Engineer: A proline stands out on this target. It follows a lysine in a surface loop, and leucine-bearing helical surface lies close by. The target is a response regulator receiver domain-containing protein from Bradyrhizobium, and the binder is a 66-residue minibinder.
Target sequence: MNKKALICVVDDDALLRNSLSNLLRAAGHEVACFESAESFLDSEESDRCDCVVSDIHMPGLSGIDLVERVAEMSDAPKVILITGHPEESWRERAMYSGTAGFLRKPIEAQSLLDIVQRSVDA
Starting binder: SEEEKKEELKRFKLELAKVVPELVDIVKEMKKKGKSPEEIYETTKPKREVIALMAQVIEQRAKELQ

The predicted pose of the binder on its target:
């Protein structure tokens, strides 16, 4: 099933955020963008999005902090974390907190589309 | 629609066309200040990675619209 969904992109890097948004909208998803985890968590979209794509390293709340906060929600969206670091401790924390997956930098466009689609189809 | 998809791609290509010269200017300024190749590589790495992703998006979208 090729399900269209609302994807929220959380990244403090405006160019990366815009690139991810363009890619996901081209695939047919609705996209809402946020420059911080705090702005996402305060938004109306946090209650209704199907999937969150977030960088781990951001000012303020990290992507790992975001996963922990989202896990407290009654109908939590799937979370995909973007990382430039292959640290095992992040993976263990994120898996325990319910993350749907990881995507390593540099981001490969088809890999992002595949992981997002699997997350929204599940 | 197909026309909406073509227009989105056009705007995205224009965005890339603006970003590449910005990266070139950063490299030129760092060389002018005597920064090492390693410093230049590390400083520019995030922007180079995003540019590579933008190019992939454009290539993928162009294939779909052929």
């Amino acid at each position: 099933m090729n399900k269209k969904a609302l994807i929220c992109v959380v990244d403090d890097d405006a160019l990366l955020r815009n690139s991810l948004s363009n890619l996901l909208r081209a695939a047919g998803h609705e996209v809402a963008c946020f420059e911080s985890a705090e702005s996402f968590l305060d938004s109306e979209e946090s209650d209704r999005c199907d999937c969150v794509v977030s960088d781990i390293h951001m000012p303020g709340l990290s992507g790992i902090d975001l996963v922990e906060r989202v896990a407290e929600m009654s109908d939590a969206p799937k979370v995909i974390l973007i990382t430039g670091h292959p640290e095992e401790s992040w993976r263990e924390r994120a898996m325990y907190s319910g993350t749907a997956g990881f995507l390593r930098k540099p981001i490969e466009a088809q890999s992002l589309l595949d992981i997002v689609q699997r997350s929204v189809d599940a | 629609s197909e026309e909406e998809k073509k227009e989105e791609l056009k705007r995205f290509k224009l965005e890339l066309a603006k970003v590449v010269p910005e990266l070139v200017d950063i490299v030129k300024e760092m060389k002018k200040k005597g920064k090492s190749p390693e410093e230049i590589y590390e400083t520019t790495k995030p922007k180079r990675e995003v540019i590579a992703l933008m190019a992939q998006v454009i290539e993928q979208r162009a294939k779909e619209l052929q």

Analyst: That proline is the target's Pro106, in the loop from Lys105 to Glu108. Around it, the target offers helical residues such as Leu15, Leu16, Ser19, Asn22, Leu23, Ala26 and Ala109. The binder covers them with two helices. The structures and the binding outcomes here are all computed, and no measured affinity supports them.

Engineer: The starting design is the first incumbent. Trial 1 is E15V/R61F, with one mutation in each binder helix. What happens?

Analyst: It is a poorer predicted binder, so the incumbent stays. In the incumbent, the binder's Glu15 hydrogen-bonds to the target's Asn18, and its Arg61 lies against the target's Ala26. The model finds no reliable placement for the variant, so its new contacts can't be read. Both mutations swap a charged side chain for a nonpolar one, which may cost polar contact at the rim, but the pair can't be separated.

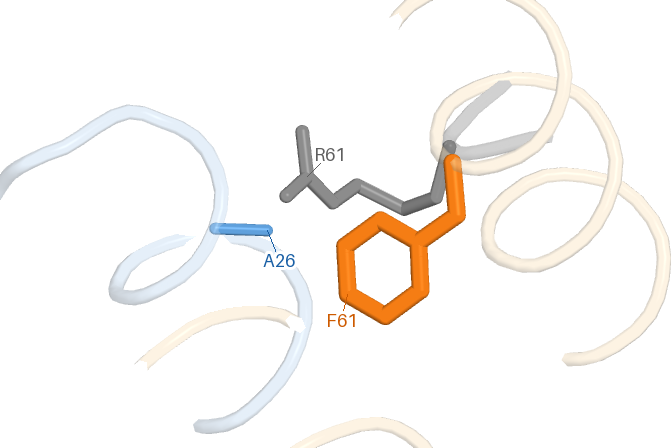
Close-up of R61F near the target's Ala26, with the old side chain in gray, the new one in orange and the target in blue. The close-ups each come from a single predicted structure, whose polar contacts are dashed; the text goes by what most predictions agree on, which may be fewer bonds.

Engineer: Trial 2 is V50R/Q56Y, both in helix 2, on the same incumbent. One brings in a charge, the other an aromatic ring.

Analyst: Predicted binding is reduced, and nothing is carried forward. The binder's Val50 sits on the target's Leu15 and Leu16. Its Gln56 hydrogen-bonds to the backbone of the target's Ile107 and Ala109 and rests on Glu108. The variant has no dependable pose. A likely reason is that arginine's charge suits a leucine surface badly, though Q56Y could be just as much to blame.

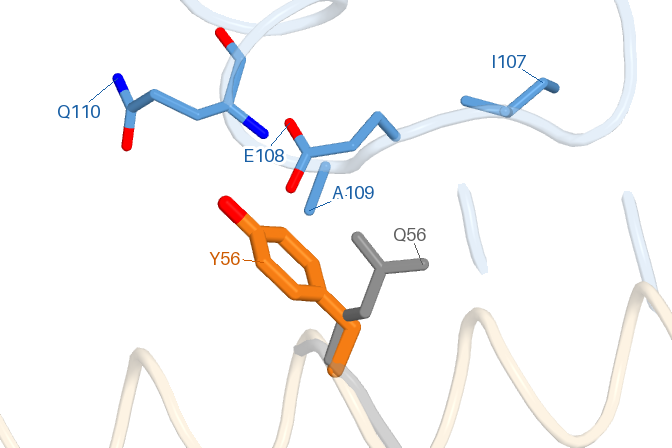
Close-up of Q56Y, laid onto the earlier design's pose, with the target's Ile107, Glu108, Ala109 and Gln110.

Engineer: Trial 3 is Q56E/Q60E, which turns two neutral helix 2 side chains acidic. Does the binder tolerate that?

Analyst: Not according to the prediction: it ranks lower, and the incumbent stands. Besides the backbone bonds of the binder's Gln56, this pair alters Gln60, which hydrogen-bonds to the target's Gln110. No trustworthy pose shows what replaces those contacts. The added negative charges may be unwelcome near the target's Glu108, an inference that applies to the pair.

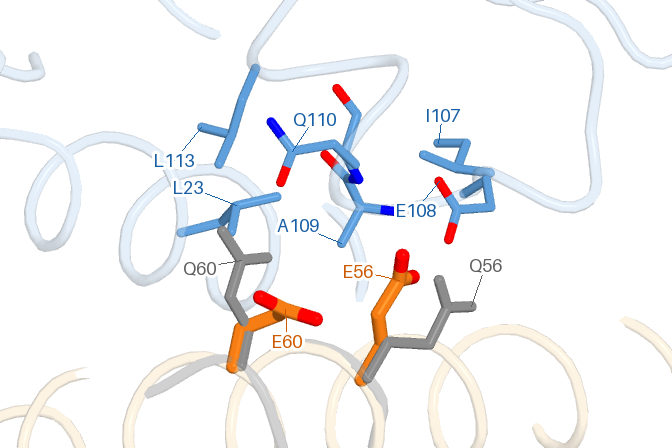
Close-up of Q56E and Q60E, laid onto the earlier design's pose, with the target's Leu23, Ile107, Glu108, Ala109, Gln110 and Leu113.

Engineer: Trial 4 is V19W/Q56N. Helix 1 gets a much larger side chain, and helix 2 a shorter amide.

Analyst: This pair is predicted to weaken binding, and the starting design remains the incumbent. The binder's Val19 packs against the target's Leu15, while Gln56 makes the backbone bonds already described. The variant's placement is too uncertain to interpret. Tryptophan's bulk may not fit where valine does, and asparagine may be too short to reach as glutamine does. Neither effect is isolated.

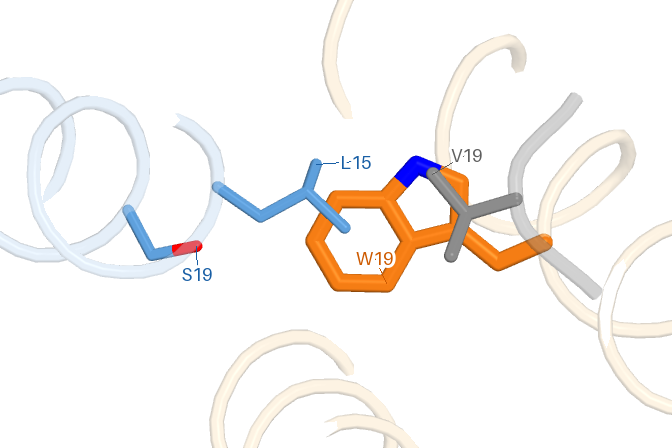
Close-up of V19W, laid onto the earlier design's pose, with the target's Leu15 and Ser19.

Engineer: Trial 5 is V50E alone, so any change belongs to one position.

Analyst: Predicted affinity decreases, and Val50 is kept. In the incumbent this binder residue covers the target's Leu15 and Leu16. The glutamate variant yields no pose firm enough to show new contacts. The probable problem is a negative charge placed against two greasy leucines.

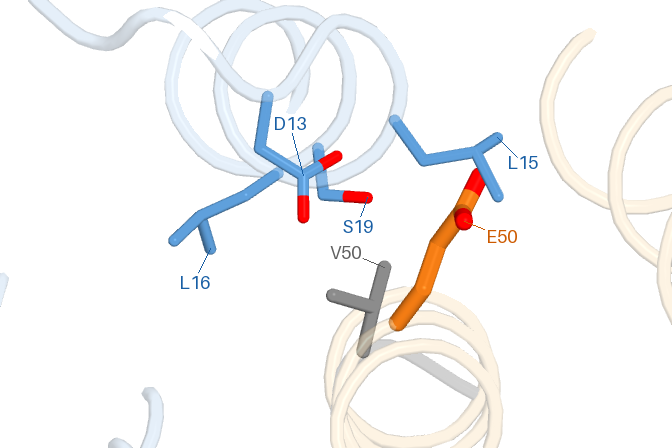
Close-up of V50E, laid onto the earlier design's pose, with the target's Asp13, Leu15, Leu16 and Ser19.

Engineer: Trial 6, F12L/L53I, stays nonpolar throughout. Does shape matter here?

Analyst: It seems to, since the variant is a poorer predicted binder and is set aside. The binder's Phe12 lies on the target's Ser19 and Asn22, and its Leu53 on Ser19, Ile107 and Ala109. The new arrangement can't be read with confidence. Leucine lacks phenylalanine's broad ring, and isoleucine is branched differently from leucine. Either could loosen the fit.

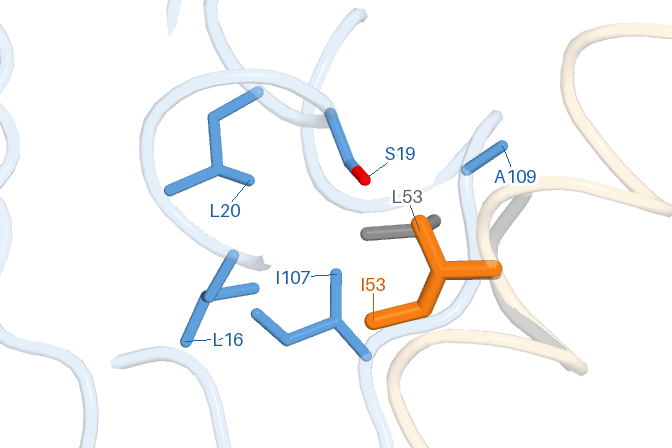
Close-up of L53I, laid onto the earlier design's pose, with the target's Leu16, Ser19, Leu20, Ile107 and Ala109.

Engineer: Trial 7 is E15H/E49R. It removes two acidic side chains, one from each helix.

Analyst: It ranks lower, leaving the incumbent unchanged. The binder's Glu15 bonds to the target's Asn18, and its Glu49 packs on Pro106, the proline we began with. The variant's pose is unreliable. One possible cause is placing arginine's positive charge in the neighborhood of the target's Lys105, but E15H may matter too.

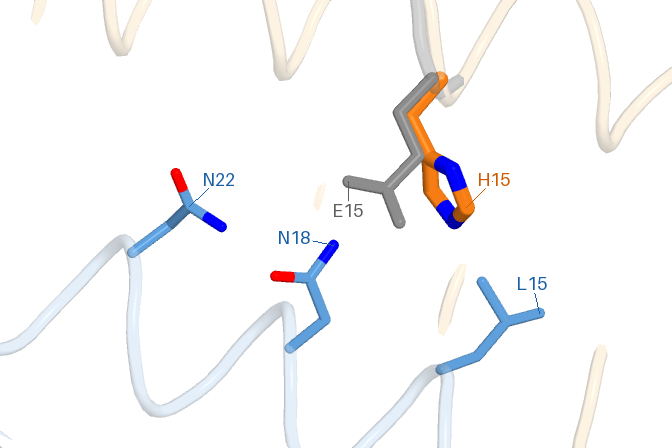
Close-up of E15H, laid onto the earlier design's pose, with the target's Leu15, Asn18 and Asn22.

Engineer: Trial 8 is V19W/R61L. Tryptophan is tried again, now with a leucine replacing the arginine in helix 2.

Analyst: Predicted binding is again reduced, and the incumbent holds. The binder's Val19 contacts the target's Leu15, and its Arg61 contacts Ala26. With no settled pose, the new contacts stay unknown. Excess bulk at 19 remains a plausible cause, as does the loss of arginine's charge at 61.

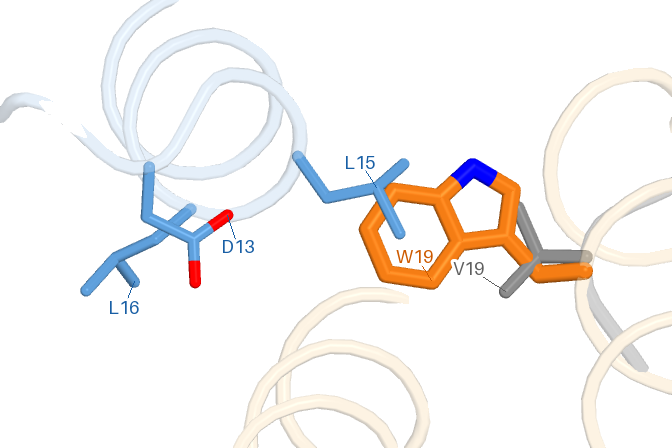
Close-up of V19W, laid onto the earlier design's pose, with the target's Asp13, Leu15 and Leu16.

Engineer: Trial 9 is E15T/V57I. Threonine is smaller than glutamate and uncharged, and isoleucine adds a little bulk in helix 2.

Analyst: This is a better predicted binder and becomes the incumbent. The binder's Glu15 loses its bond to the target's Asn18, and Thr15 only grazes Leu15. Residue 57 used to meet the target's Leu23 alone, whereas Ile57 packs on both Leu23 and Ser19. Elsewhere, the binder's Met54 gains packing on Leu15 and Arg61 a hydrogen bond to Asn22, while Gln60 loses its bond to Gln110. Isoleucine's extra nonpolar surface may help, but the two mutations aren't tested apart.

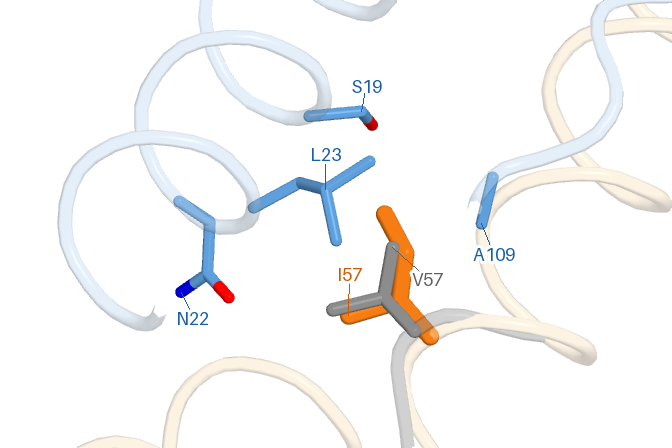
Close-up of V57I with the target's Ser19, Asn22, Leu23 and Ala109.

Engineer: Trial 10 returns to position 50 with V50T on the new incumbent. It is a single mutation of similar size, but more polar.

Analyst: Predicted affinity increases, and Thr50 is carried forward. Both side chains pack on the target's Leu15 and Leu16, so the listed contacts don't explain the gain. What can be said is that threonine is compact and uncharged, unlike the arginine and glutamate tried here earlier.

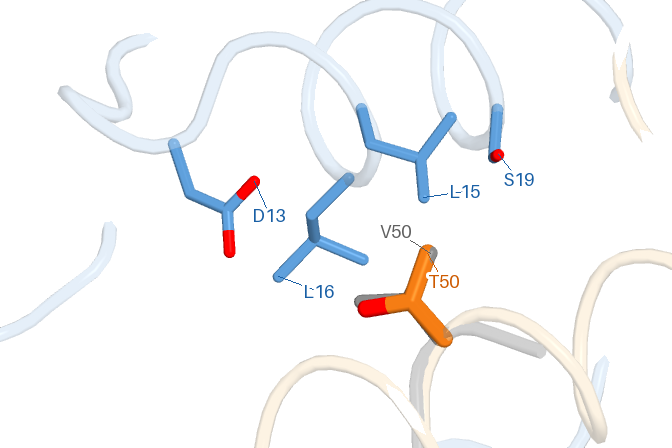
Close-up of V50T with the target's Asp13, Leu15, Leu16 and Ser19.

Engineer: Trial 11 is T15E/Q60I. Glutamate returns to helix 1, and a nonpolar side chain replaces glutamine in helix 2.

Analyst: It is predicted to strengthen binding and becomes the incumbent. The binder's Glu15 makes only light contact with the target's Leu15 and Asn18. Ile60 lightly touches Leu23, Ala109 and Gln110, giving up the former brush with Leu113, while the binder's Gln56 gains packing on Ala109. A nonpolar side chain may suit the target's Leu23 and Ala109 better, though T15E shares any credit.

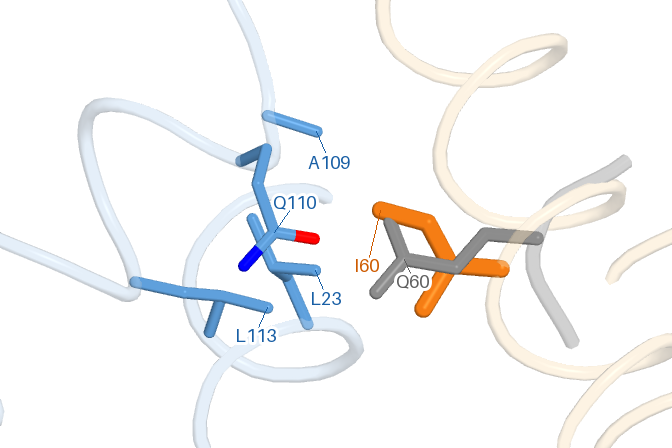
Close-up of Q60I with the target's Leu23, Ala109, Gln110 and Leu113.

Engineer: Trial 12 is E15G/T50Y. One side chain vanishes, and another becomes large and aromatic.

Analyst: It ranks far lower, so both mutations are dropped. The binder's Gly15 has no steady contact with the target. Tyr50 keeps Leu15 but trades Leu16 for Ser19. The binder's Phe12 loses Ser19, Val19 loses Leu15, and Met54 moves from Leu15 to Ser19. Leu53 and Ile57 gain contacts, on Ser19 and Asn22 respectively, without rescuing the prediction. Tyrosine's size may force this rearrangement, but the glycine could contribute.

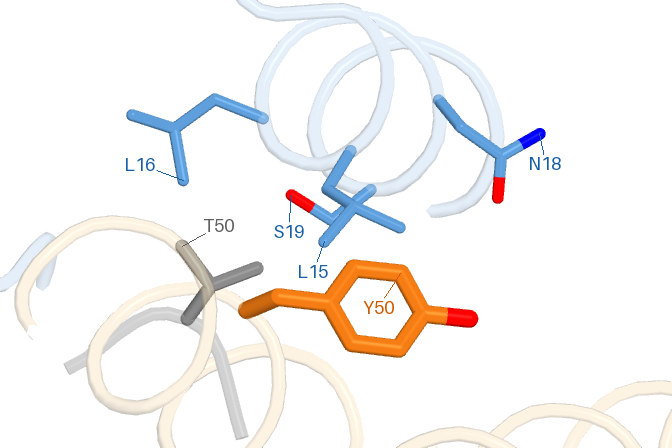
Close-up of T50Y with the target's Leu15, Leu16, Asn18 and Ser19.

Engineer: Trial 13 is E8D/A52E. The first shortens an acidic side chain in helix 1, and the second adds a charge in helix 2.

Analyst: Predicted binding is improved, and the pair joins the incumbent. That is surprising from the contacts: the binder's Glu8 gives up a salt bridge with the target's Arg25, and Asp8 merely grazes Asn22. Residue 52 has no steady target contact before or after. Gln56 also loses its bond to the backbone of Ile107. The contacts leave this gain unexplained.

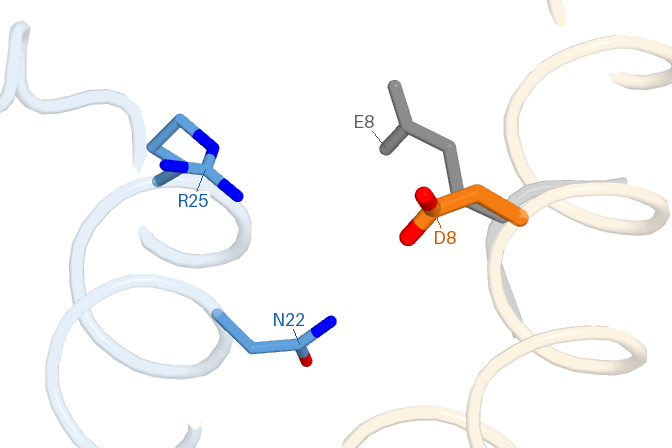
Close-up of E8D with the target's Asn22 and Arg25.

Engineer: Trial 14 is V19W/I60Y, two aromatic replacements, one per helix.

Analyst: Predicted affinity decreases sharply, and neither mutation is kept. The binder's Trp19 still packs on the target's Leu15, but Tyr60 leaves Ala109 for Ala26 and Leu113. The binder's Lys47 gains packing on Leu15, while Met54 loses its own there and Arg61 loses its hydrogen bond to Asn22. Two bulky rings may be disturbing a close fit, though which one matters more is unclear.

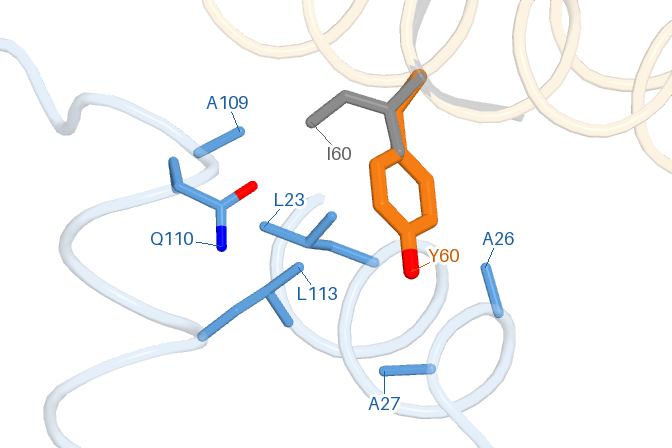
Close-up of I60Y with the target's Leu23, Ala26, Ala27, Ala109, Gln110 and Leu113.

Engineer: Trial 15 is V19A/K47F. It shrinks position 19 and puts an aromatic ring at 47.

Analyst: The result is a poorer predicted binder, and the incumbent remains. The binder's Ala19 barely reaches the target's Leu15, while Phe47 packs on that same leucine, where Lys47 made only slight contact. Alanine probably offers too little nonpolar surface, and the new ring doesn't make up for it in the prediction.

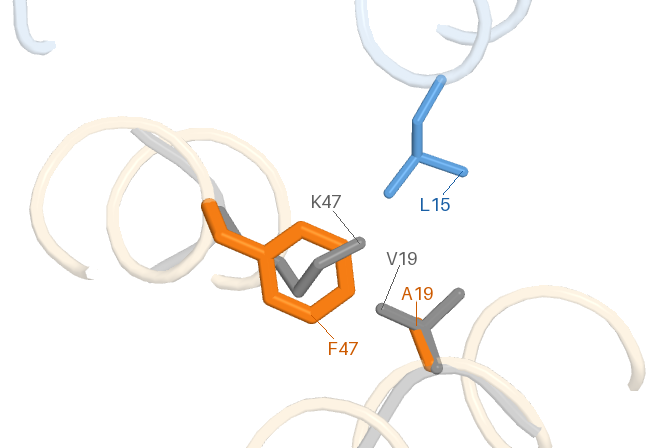
Close-up of V19A and K47F with the target's Leu15.

Engineer: Trial 16 is L14I/T50A. One is a change of shape in helix 1, the other a trimmed side chain in helix 2.

Analyst: It is predicted to weaken binding by a large margin and is rejected. Residue 14 has no steady contact with the target in either version. Thr50 covers the target's Leu15 and Leu16, but Ala50 keeps only Leu15. The binder's Arg11 and Glu15 gain hydrogen bonds to Asn22 as Arg61 loses its own, and Leu53 gains Ser19. Alanine may simply be too small at 50, but L14I clouds the reading.

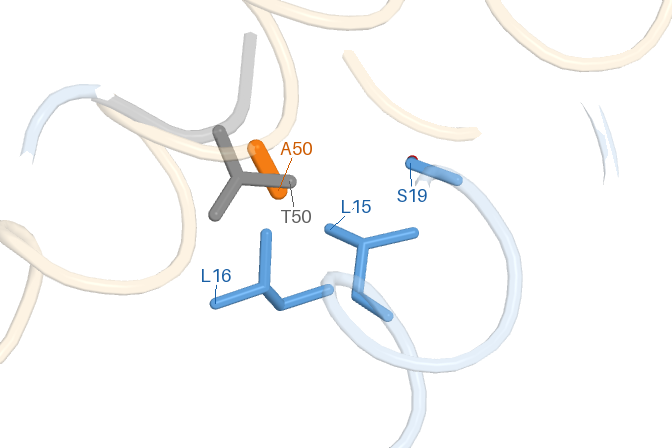
Close-up of T50A with the target's Leu15, Leu16 and Ser19.

Engineer: Trial 17 is L53D alone, an acidic side chain for a nonpolar one in helix 2.

Analyst: It ranks far lower, and Leu53 stays. In the incumbent, this binder residue packs on the target's Ile107 and Ala109. No believable pose emerges for the variant. A charged aspartate is likely a poor partner for those nonpolar side chains.

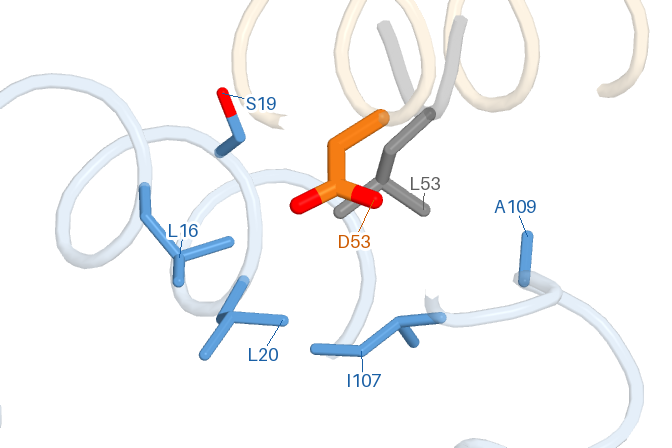
Close-up of L53D, laid onto the earlier design's pose, with the target's Leu16, Ser19, Leu20, Ile107 and Ala109.

Engineer: Which design is best overall, then?

Analyst: The incumbent from trial 13, which ranks far higher than the starting design in the predictions. It carries E8D, V50T, A52E, V57I and Q60I, with Glu15 restored.
Final binder: SEEEKKEDLKRFKLELAKVVPELVDIVKEMKKKGKSPEEIYETTKPKRETIELMAQIIEIRAKELQ

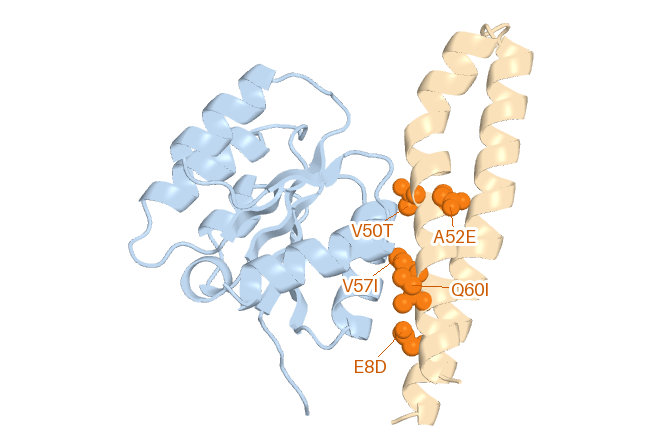
The whole final complex, with the target in pale blue, the binder in pale orange and the side chains that differ from the start as orange spheres.

Engineer: What does this target want from a binder?

Analyst: The predictions favor a compact, mostly nonpolar center. At binder position 50, facing the target's Leu15 and Leu16, threonine does best; arginine, glutamate, tyrosine and alanine all appear in poorer variants, with only glutamate tested alone. Leucine is favored at 53, against Ile107 and Ala109, and aspartate there is clearly disfavored. Valine at 19 outlasts both tryptophan and alanine, always in paired trials.

Isoleucine at 57 and 60 appears in improved designs, facing Leu23, Ser19 and Ala109, but each arrived with a partner. Around that center, the predictions favor keeping Phe12, Glu49 on Pro106, Gln56 for its bond to the target's backbone, and Arg61 by Ala26 and Asn22. Every replacement tried at these four ranks lower, though none was tested alone. Position 15 is less clear, since both threonine and glutamate occur in improved designs.

The main things to avoid are charge against the leucines and oversized or undersized side chains in the center. The gain from E8D/A52E stands as a reminder that contacts don't explain everything.